# Nanobody substitutions at the surface of a LytR/AlgR regulator

The target was a LytR/AlgR family response regulator transcription factor from Bacteroidota, possibly a single domain of it.

Target sequence: MFDQKQKEFNSVQTEYIFIKTAKKTKKIMIRDILFIESMENYIVIYTSQSKETVYCTLKVIAENLPTRSFFQSHRSFIVNADHIQAIEGNIIEIGSHKIPVSRSFKDHIYNTYIEGHFIARNRKAGD

Starting nanobody sequence: QVQLQESGGGLVQAGGSLRLSCAASGSISSNYAMGWYRQAPGKEREFVAAIDYDGDTFYADSVKGRFTISRDNAKNTVYLQMNSLKPEDTAVYYCAVQRLTNLTPLYWGQGTQVTVSS

In silico complex, binder last:
Amino acid sequence: MFDQKQKEFNSVQTEYIFIKTAKKTKKIMIRDILFIESMENYIVIYTSQSKETVYCTLKVIAENLPTRSFFQSHRSFIVNADHIQAIEGNIIEIGSHKIPVSRSFKDHIYNTYIEGHFIARNRKAGD
Amino acid sequence: QVQLQESGGGLVQAGGSLRLSCAASGSISSNYAMGWYRQAPGKEREFVAAIDYDGDTFYADSVKGRFTISRDNAKNTVYLQMNSLKPEDTAVYYCAVQRLTNLTPLYWGQGTQVTVSS
Repeated sequence: MFDQKQKEFNSVQTEYIFIKTAKKTKKIMIRDILFIESMENYIVIYTSQSKETVYCTLKVIAENLPTRSFFQSHRSFIVNADHIQAIEGNIIEIGSHKIPVSRSFKDHIYNTYIEGHFIARNRKAGD
Repeated sequence: QVQLQESGGGLVQAGGSLRLSCAASGSISSNYAMGWYRQAPGKEREFVAAIDYDGDTFYADSVKGRFTISRDNAKNTVYLQMNSLKPEDTAVYYCAVQRLTNLTPLYWGQGTQVTVSS
């Protein structure tokens, strides 16, 4: 079954997507995606090496990204949790970029992507 | 491109209050924030506050608790309520439209002078 073998390969190796830019089809490795910003009529995919404009919606691109690591932080942003360096208040830091977290998404992000990876101290701070 | 017009600047005694307004000539995209920067003589223009389309706010540490940003989407207007003013707040205050990433300013108003006397 050729289609089954392609499916198994892609599910094990769901590590890249293809996007259309001006005159070419470009491969983007998912691990290189830092975050995605929505504009009125397009999105911008920020990678470790470049930024790429794609004429689609956040919803469309989100359907092609692993939900284990990618989440929406704001109506205009999808963030890759694998690249988060810090969160301070309502700001996510990824490299030199500061990306907002809206109040409506904050609890979900913490409960889904942070709490299970949080290293608690043996005693409360300030004890 | 939307035009921005500030108003409400002036002279005020330390400890006093002032309210700035910024009217936009049209709707600002929901993908942008609106906010305020300020520039004292001889210094770089610095971020003060921003508010996004949904009403989430961002403040510089130096103004947290003293300044409040708000918006009226029906009037395409953003307000900065400045309380407990200090001489260090003296600057030209600029309304700005900002990208949400890094709150990077894209467009500026003409500025309004705020002077806080001791």

Residues are numbered sequentially along each chain, not by an antibody scheme. All structures and all changes in binding were computational predictions, and none was checked by measurement.

The starting design engaged the target with all three CDRs. CDR1 lay along the target's S38 to E40 stretch and hydrogen bonded to its R75 and S76. In CDR2, D52 hydrogen bonded to target H74, D54 and D56 formed salt bridges with target R75 and R103, and F58 rested against target N90, I91 and P100. CDR3 covered a strand surface that included target F35, E37, Y46 and F77, and met the backbone of target K98.

## Across the three loops

The first candidate, D52N + Y53E + T101Y, ranked far lower than the starting design. Binder D52 had bonded to target H74, Y53 had grazed target R75, and T101 had sat against target F35 and F77 while bonding to E37. No reliable pose emerged for the new design. Tyrosine may have been too large for the threonine's place, but the charge changes in CDR2 could equally have been responsible.

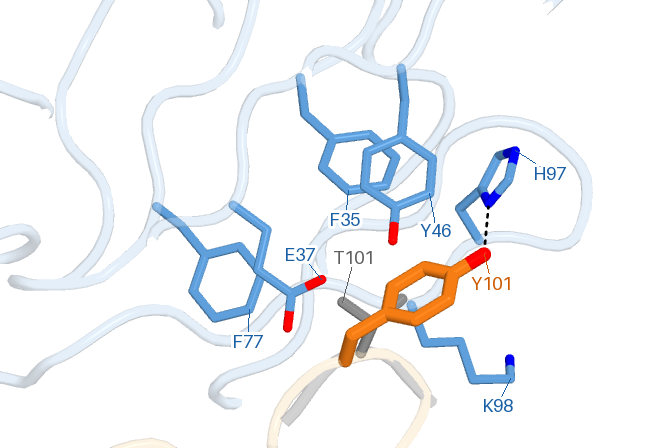
T101Y is shown near target F35, E37 and F77, with the old side chain in gray, the new one in orange and target residues in blue. Each close-up shows one of several predicted models, with close polar atoms joined by dashes; some don't hold up in repeat predictions, and the text doesn't count them.

S30R + L100I + N102Q also ranked far worse. Originally, binder S30 bonded to target R75, L100 lay against target F77 and P100, and N102 touched target H97 and bonded to the K98 backbone. The candidate could not be placed with confidence. Charge repulsion at 30, altered branching at 100 and a longer amide at 102 were all possible causes.

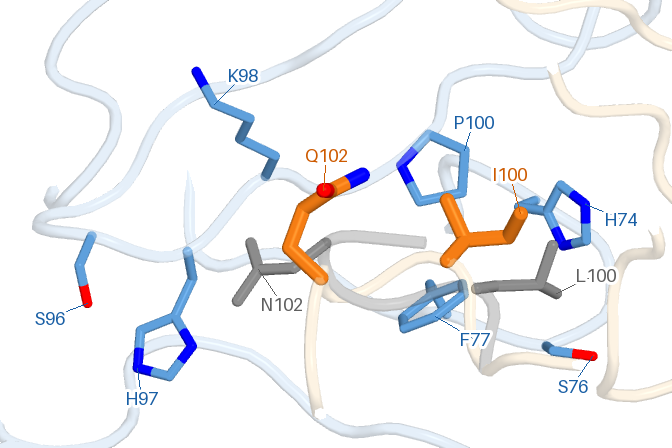
L100I and N102Q are shown with target residues including F77, H97, K98 and P100.

## CDR1 and the target's R75

S30D was predicted to diminish binding. The serine's hydrogen bond to target R75 gave way to one involving backbone, and no salt bridge formed despite the opposite charges. Binder N31 also lost its bonds to the backbone of target S38 and E40, and N102 lost touch with target H97. The aspartate seemed to have unsettled the loop.

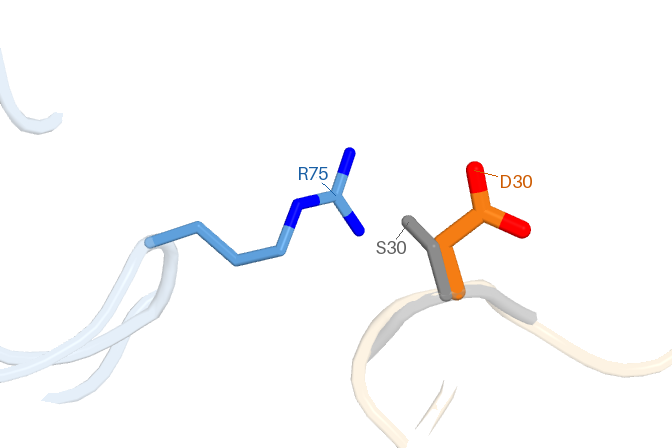
S30D is shown beside target R75.

## CDR3 and the flanking loops

R99M ranked far below the starting design. The binder's arginine had formed a salt bridge with target E37 and a hydrogen bond with Y46, and with methionine the pose became uncertain. A neutral, greasy side chain probably suited this polar spot poorly.

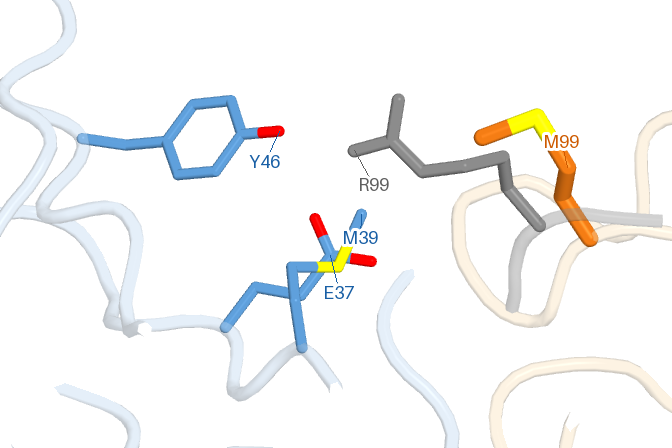
R99M is shown with target E37, M39 and Y46.

For S30H + G55E + L100F, the ranking was again far lower. These substitutions enlarged the binder's serine at target R75, its glycine at the fringe of target R103, and its leucine against target F77 and P100. Crowding was plausible, but without a dependable model it could not be traced to any one position.

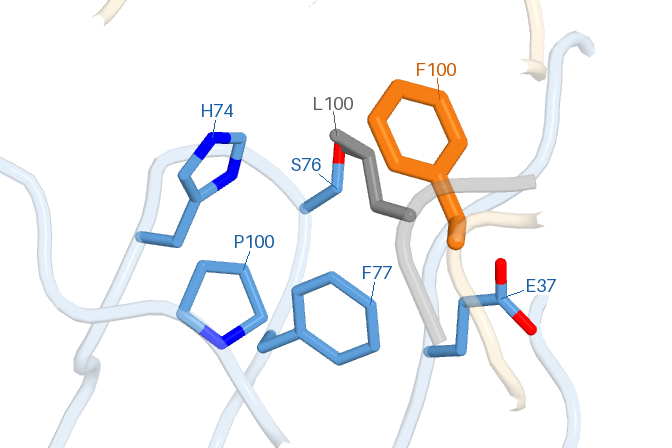
L100F is shown among target H74, S76, F77 and P100.

N31R was predicted to diminish binding sharply. The binder's asparagine had bonded to the backbone of target S38 and E40 and to S76, while resting against M39. No convincing complex was found with arginine. A short amide both donates and accepts hydrogen bonds at close range, which the much longer arginine was unlikely to reproduce.

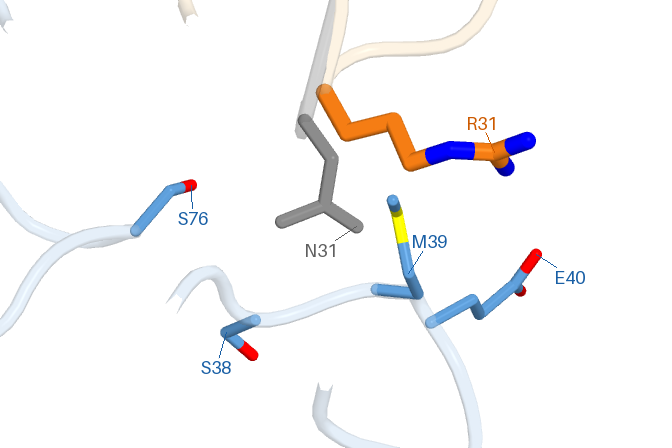
N31R is shown with target S38, M39, E40 and S76.

With Y53T, the design ranked far worse. The binder's tyrosine had only brushed target R75, so its contacts did not explain why the threonine version lacked a clear pose. The ring may have supported the shape of CDR2.

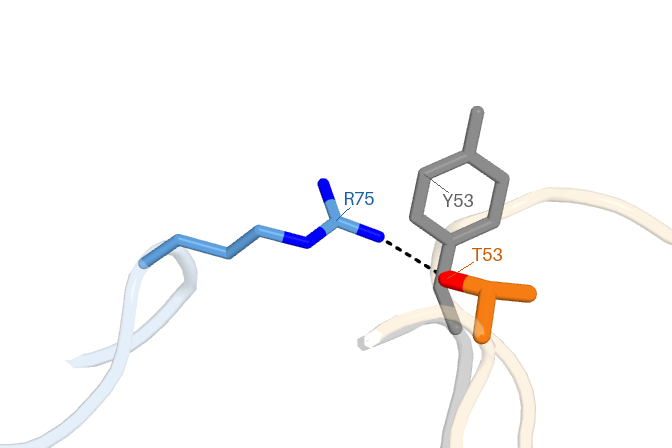
Y53T is shown near target R75.

## CDR3 over the target's strands

L100H ranked far lower than the starting design. Binder L100 had made nonpolar contact with target F77 and P100, and the histidine version could not be positioned reliably. A rigid, polar ring was probably a poor match for that hydrophobic surface.

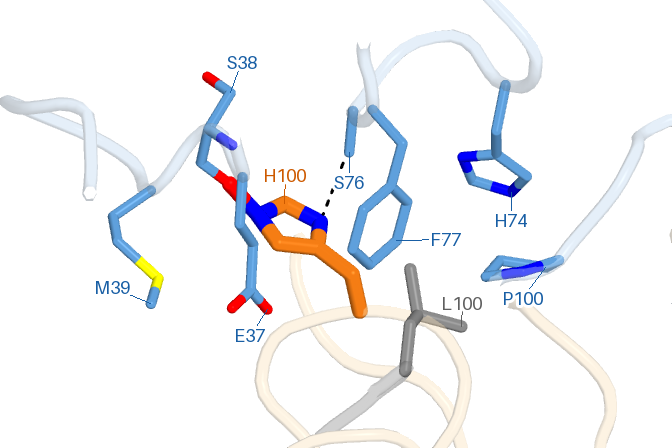
L100H is shown with surrounding target residues, including E37, F77 and P100.

T101V ranked higher and became the running best. Valine kept the threonine's contacts with target F35 and F77 but gave up its hydrogen bond to E37, and binder N102 lost contact with target H97. The substitution exchanged a hydroxyl for a methyl at nearly constant size. A fully nonpolar side chain beside these phenylalanines was apparently worth more than the bond.

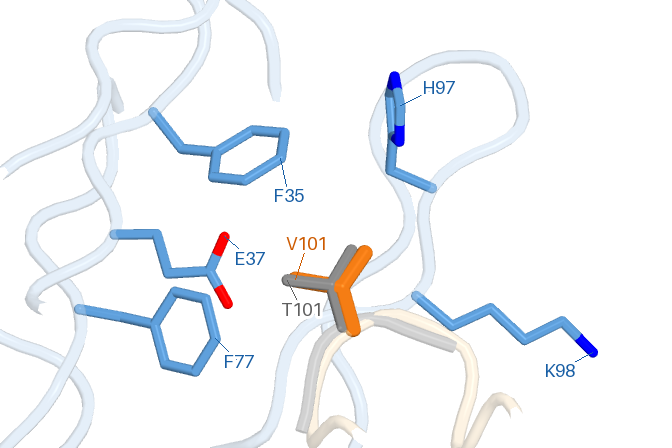
T101V is shown with target F35, E37, F77, H97 and K98.

## Around the target's N90, I91 and R103

Added to that design, T57A + Q98L + L103F ranked far higher, and all three were carried forward in the new running best. Binder A57 retained the backbone hydrogen bond to target N90, which needed no particular side chain. Binder position 98 had no lasting target contact as either glutamine or leucine. Binder F103 reached target I91, where leucine had made no stable contact. That added hydrophobic contact was a likely contributor, though this candidate alone could not apportion the gain.

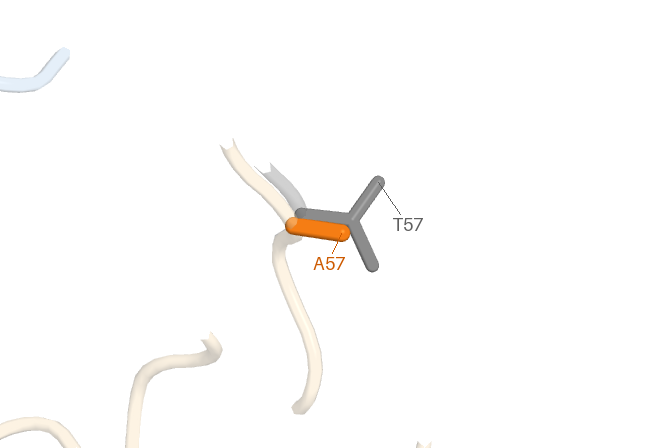
T57A is shown, with no target residue near enough to be drawn.

G55Y + A57K + R99K ranked about level with the running best and was not adopted. Binder Y55, like the glycine, only skimmed target R103, and K57 kept the backbone bond to target N90. Binder K99 lost the arginine's links to target E37 and Y46 and lay near the like-charged target K51. Elsewhere, binder N102 gained a bond to the backbone of target S96, while V101 lost a contact with target E37 that was present in the running best. Gains and losses may have cancelled. Unlike methionine, lysine preserved the positive charge at 99, which perhaps helped the complex hold together.

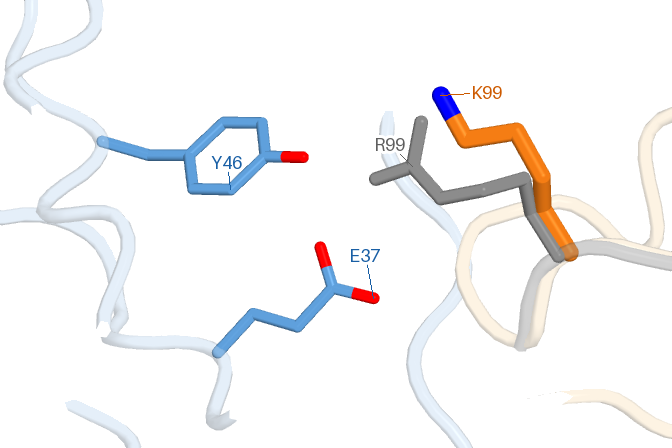
R99K is shown with target E37 and Y46.

The reversion F103L ranked worse than the running best. The contact between binder position 103 and target I91 disappeared, as did that between binder V101 and target E37. This isolated a benefit of the phenylalanine, presumably from its greater reach and broad nonpolar face, while leaving the roles of A57 and L98 unresolved.

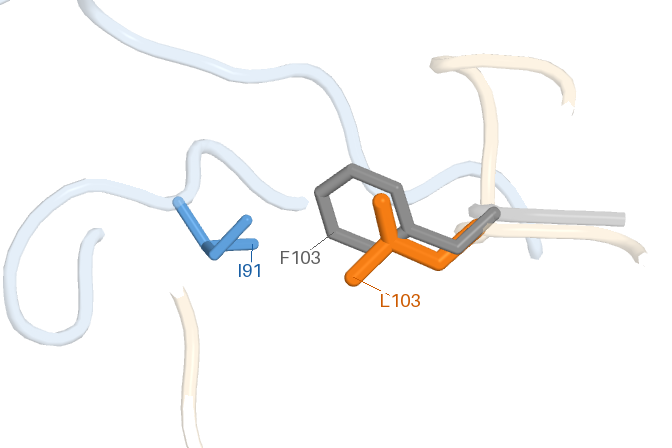
F103L is shown beside target I91.

A lower rank followed D56P. The binder's aspartate had lain against target S102 and R103, forming a salt bridge with R103 and a hydrogen bond to its backbone, whereas proline made no persistent contact. Binder S30, A57 and V101 also lost their links to target R75, N90 and E37, respectively. A new salt bridge from binder D52 to target R75 and contact between binder V101 and target I99 did not compensate. Both the missing charge and proline's constrained backbone may have mattered.

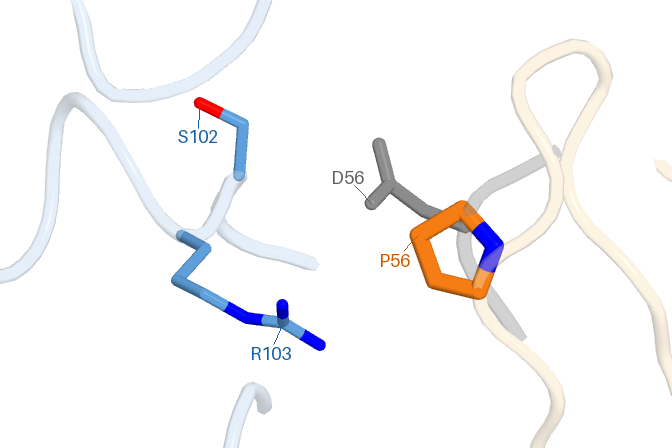
D56P is shown with target S102 and R103.

## CDR2 at R75 and CDR3 at K98

Y53H left the ranking essentially unchanged, and tyrosine was retained. The binder's histidine made the same marginal contact with target R75. Set beside the threonine result, this suggested that a flat aromatic ring mattered more here than the tyrosine's hydroxyl.

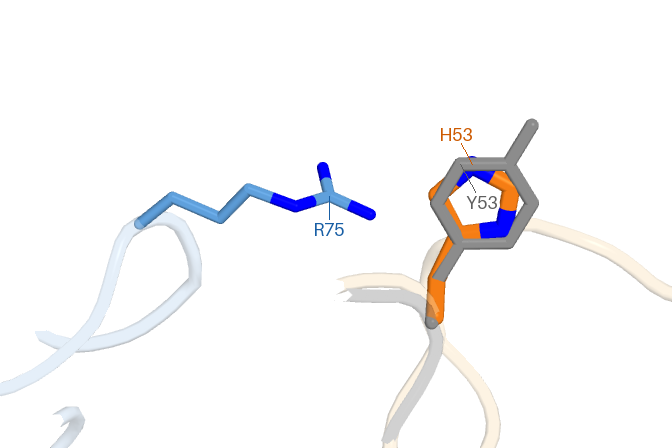
Y53H is shown near target R75.

N102L ranked far below the running best. Binder N102 had held the backbone of target K98 through both its own backbone and its side chain, and the leucine version gave no trustworthy pose. Leucine is similar in size but lacks the amide, so the loss of side-chain hydrogen bonding was the likely cause.

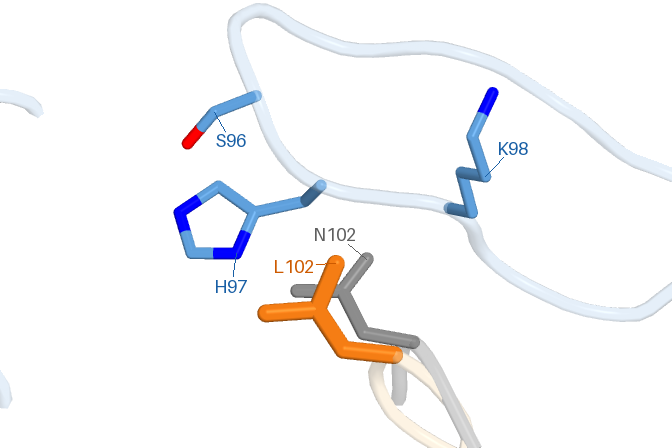
N102L is shown with target S96, H97 and K98.

## The resulting interface

The best design overall carried T57A + Q98L + T101V + L103F. It ranked far higher than the start, and its interface was predicted with confidence, although framework D61 lay near the like-charged target E88.

Final nanobody sequence: QVQLQESGGGLVQAGGSLRLSCAASGSISSNYAMGWYRQAPGKEREFVAAIDYDGDAFYADSVKGRFTISRDNAKNTVYLQMNSLKPEDTAVYYCAVLRLVNFTPLYWGQGTQVTVSS

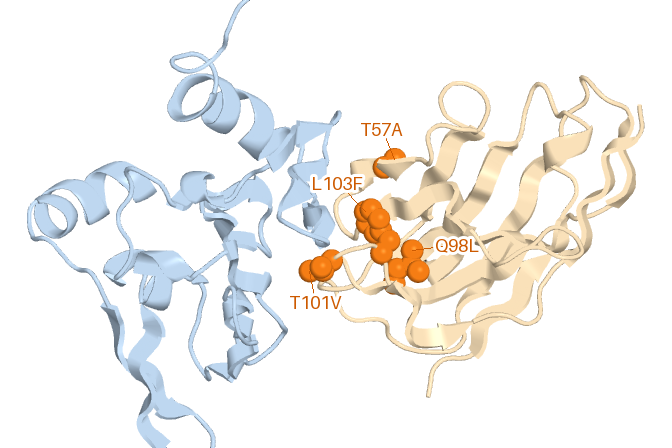
The whole final complex is shown with the target in pale blue, the binder in pale orange and the side chains that differ from the start as orange spheres.

Against this target, the predictions favored a nonpolar CDR3 patch: leucine at binder position 100 against target F77 and P100, valine at 101 against target F35 and F77, and phenylalanine at 103 against target I91. Binder F58 adjoined this patch but was never varied.

Around it, they favored short polar side chains: binder N31 and N102 for the target's backbone, S30 for target R75 and D56 for target R103. Binder position 99 appeared to need a positive charge, with arginine reaching target E37 and Y46, and position 53 an aromatic ring. Position 57, which bonded through its backbone, seemed permissive.

The predictions argued against replacing the asparagines with long or nonpolar residues, and against aspartate at binder position 30, threonine at 53, proline at 56, methionine at 99 and histidine at 100. Larger rings at 100 and 101 appeared only in poorly ranked combinations, so the case against them was less certain.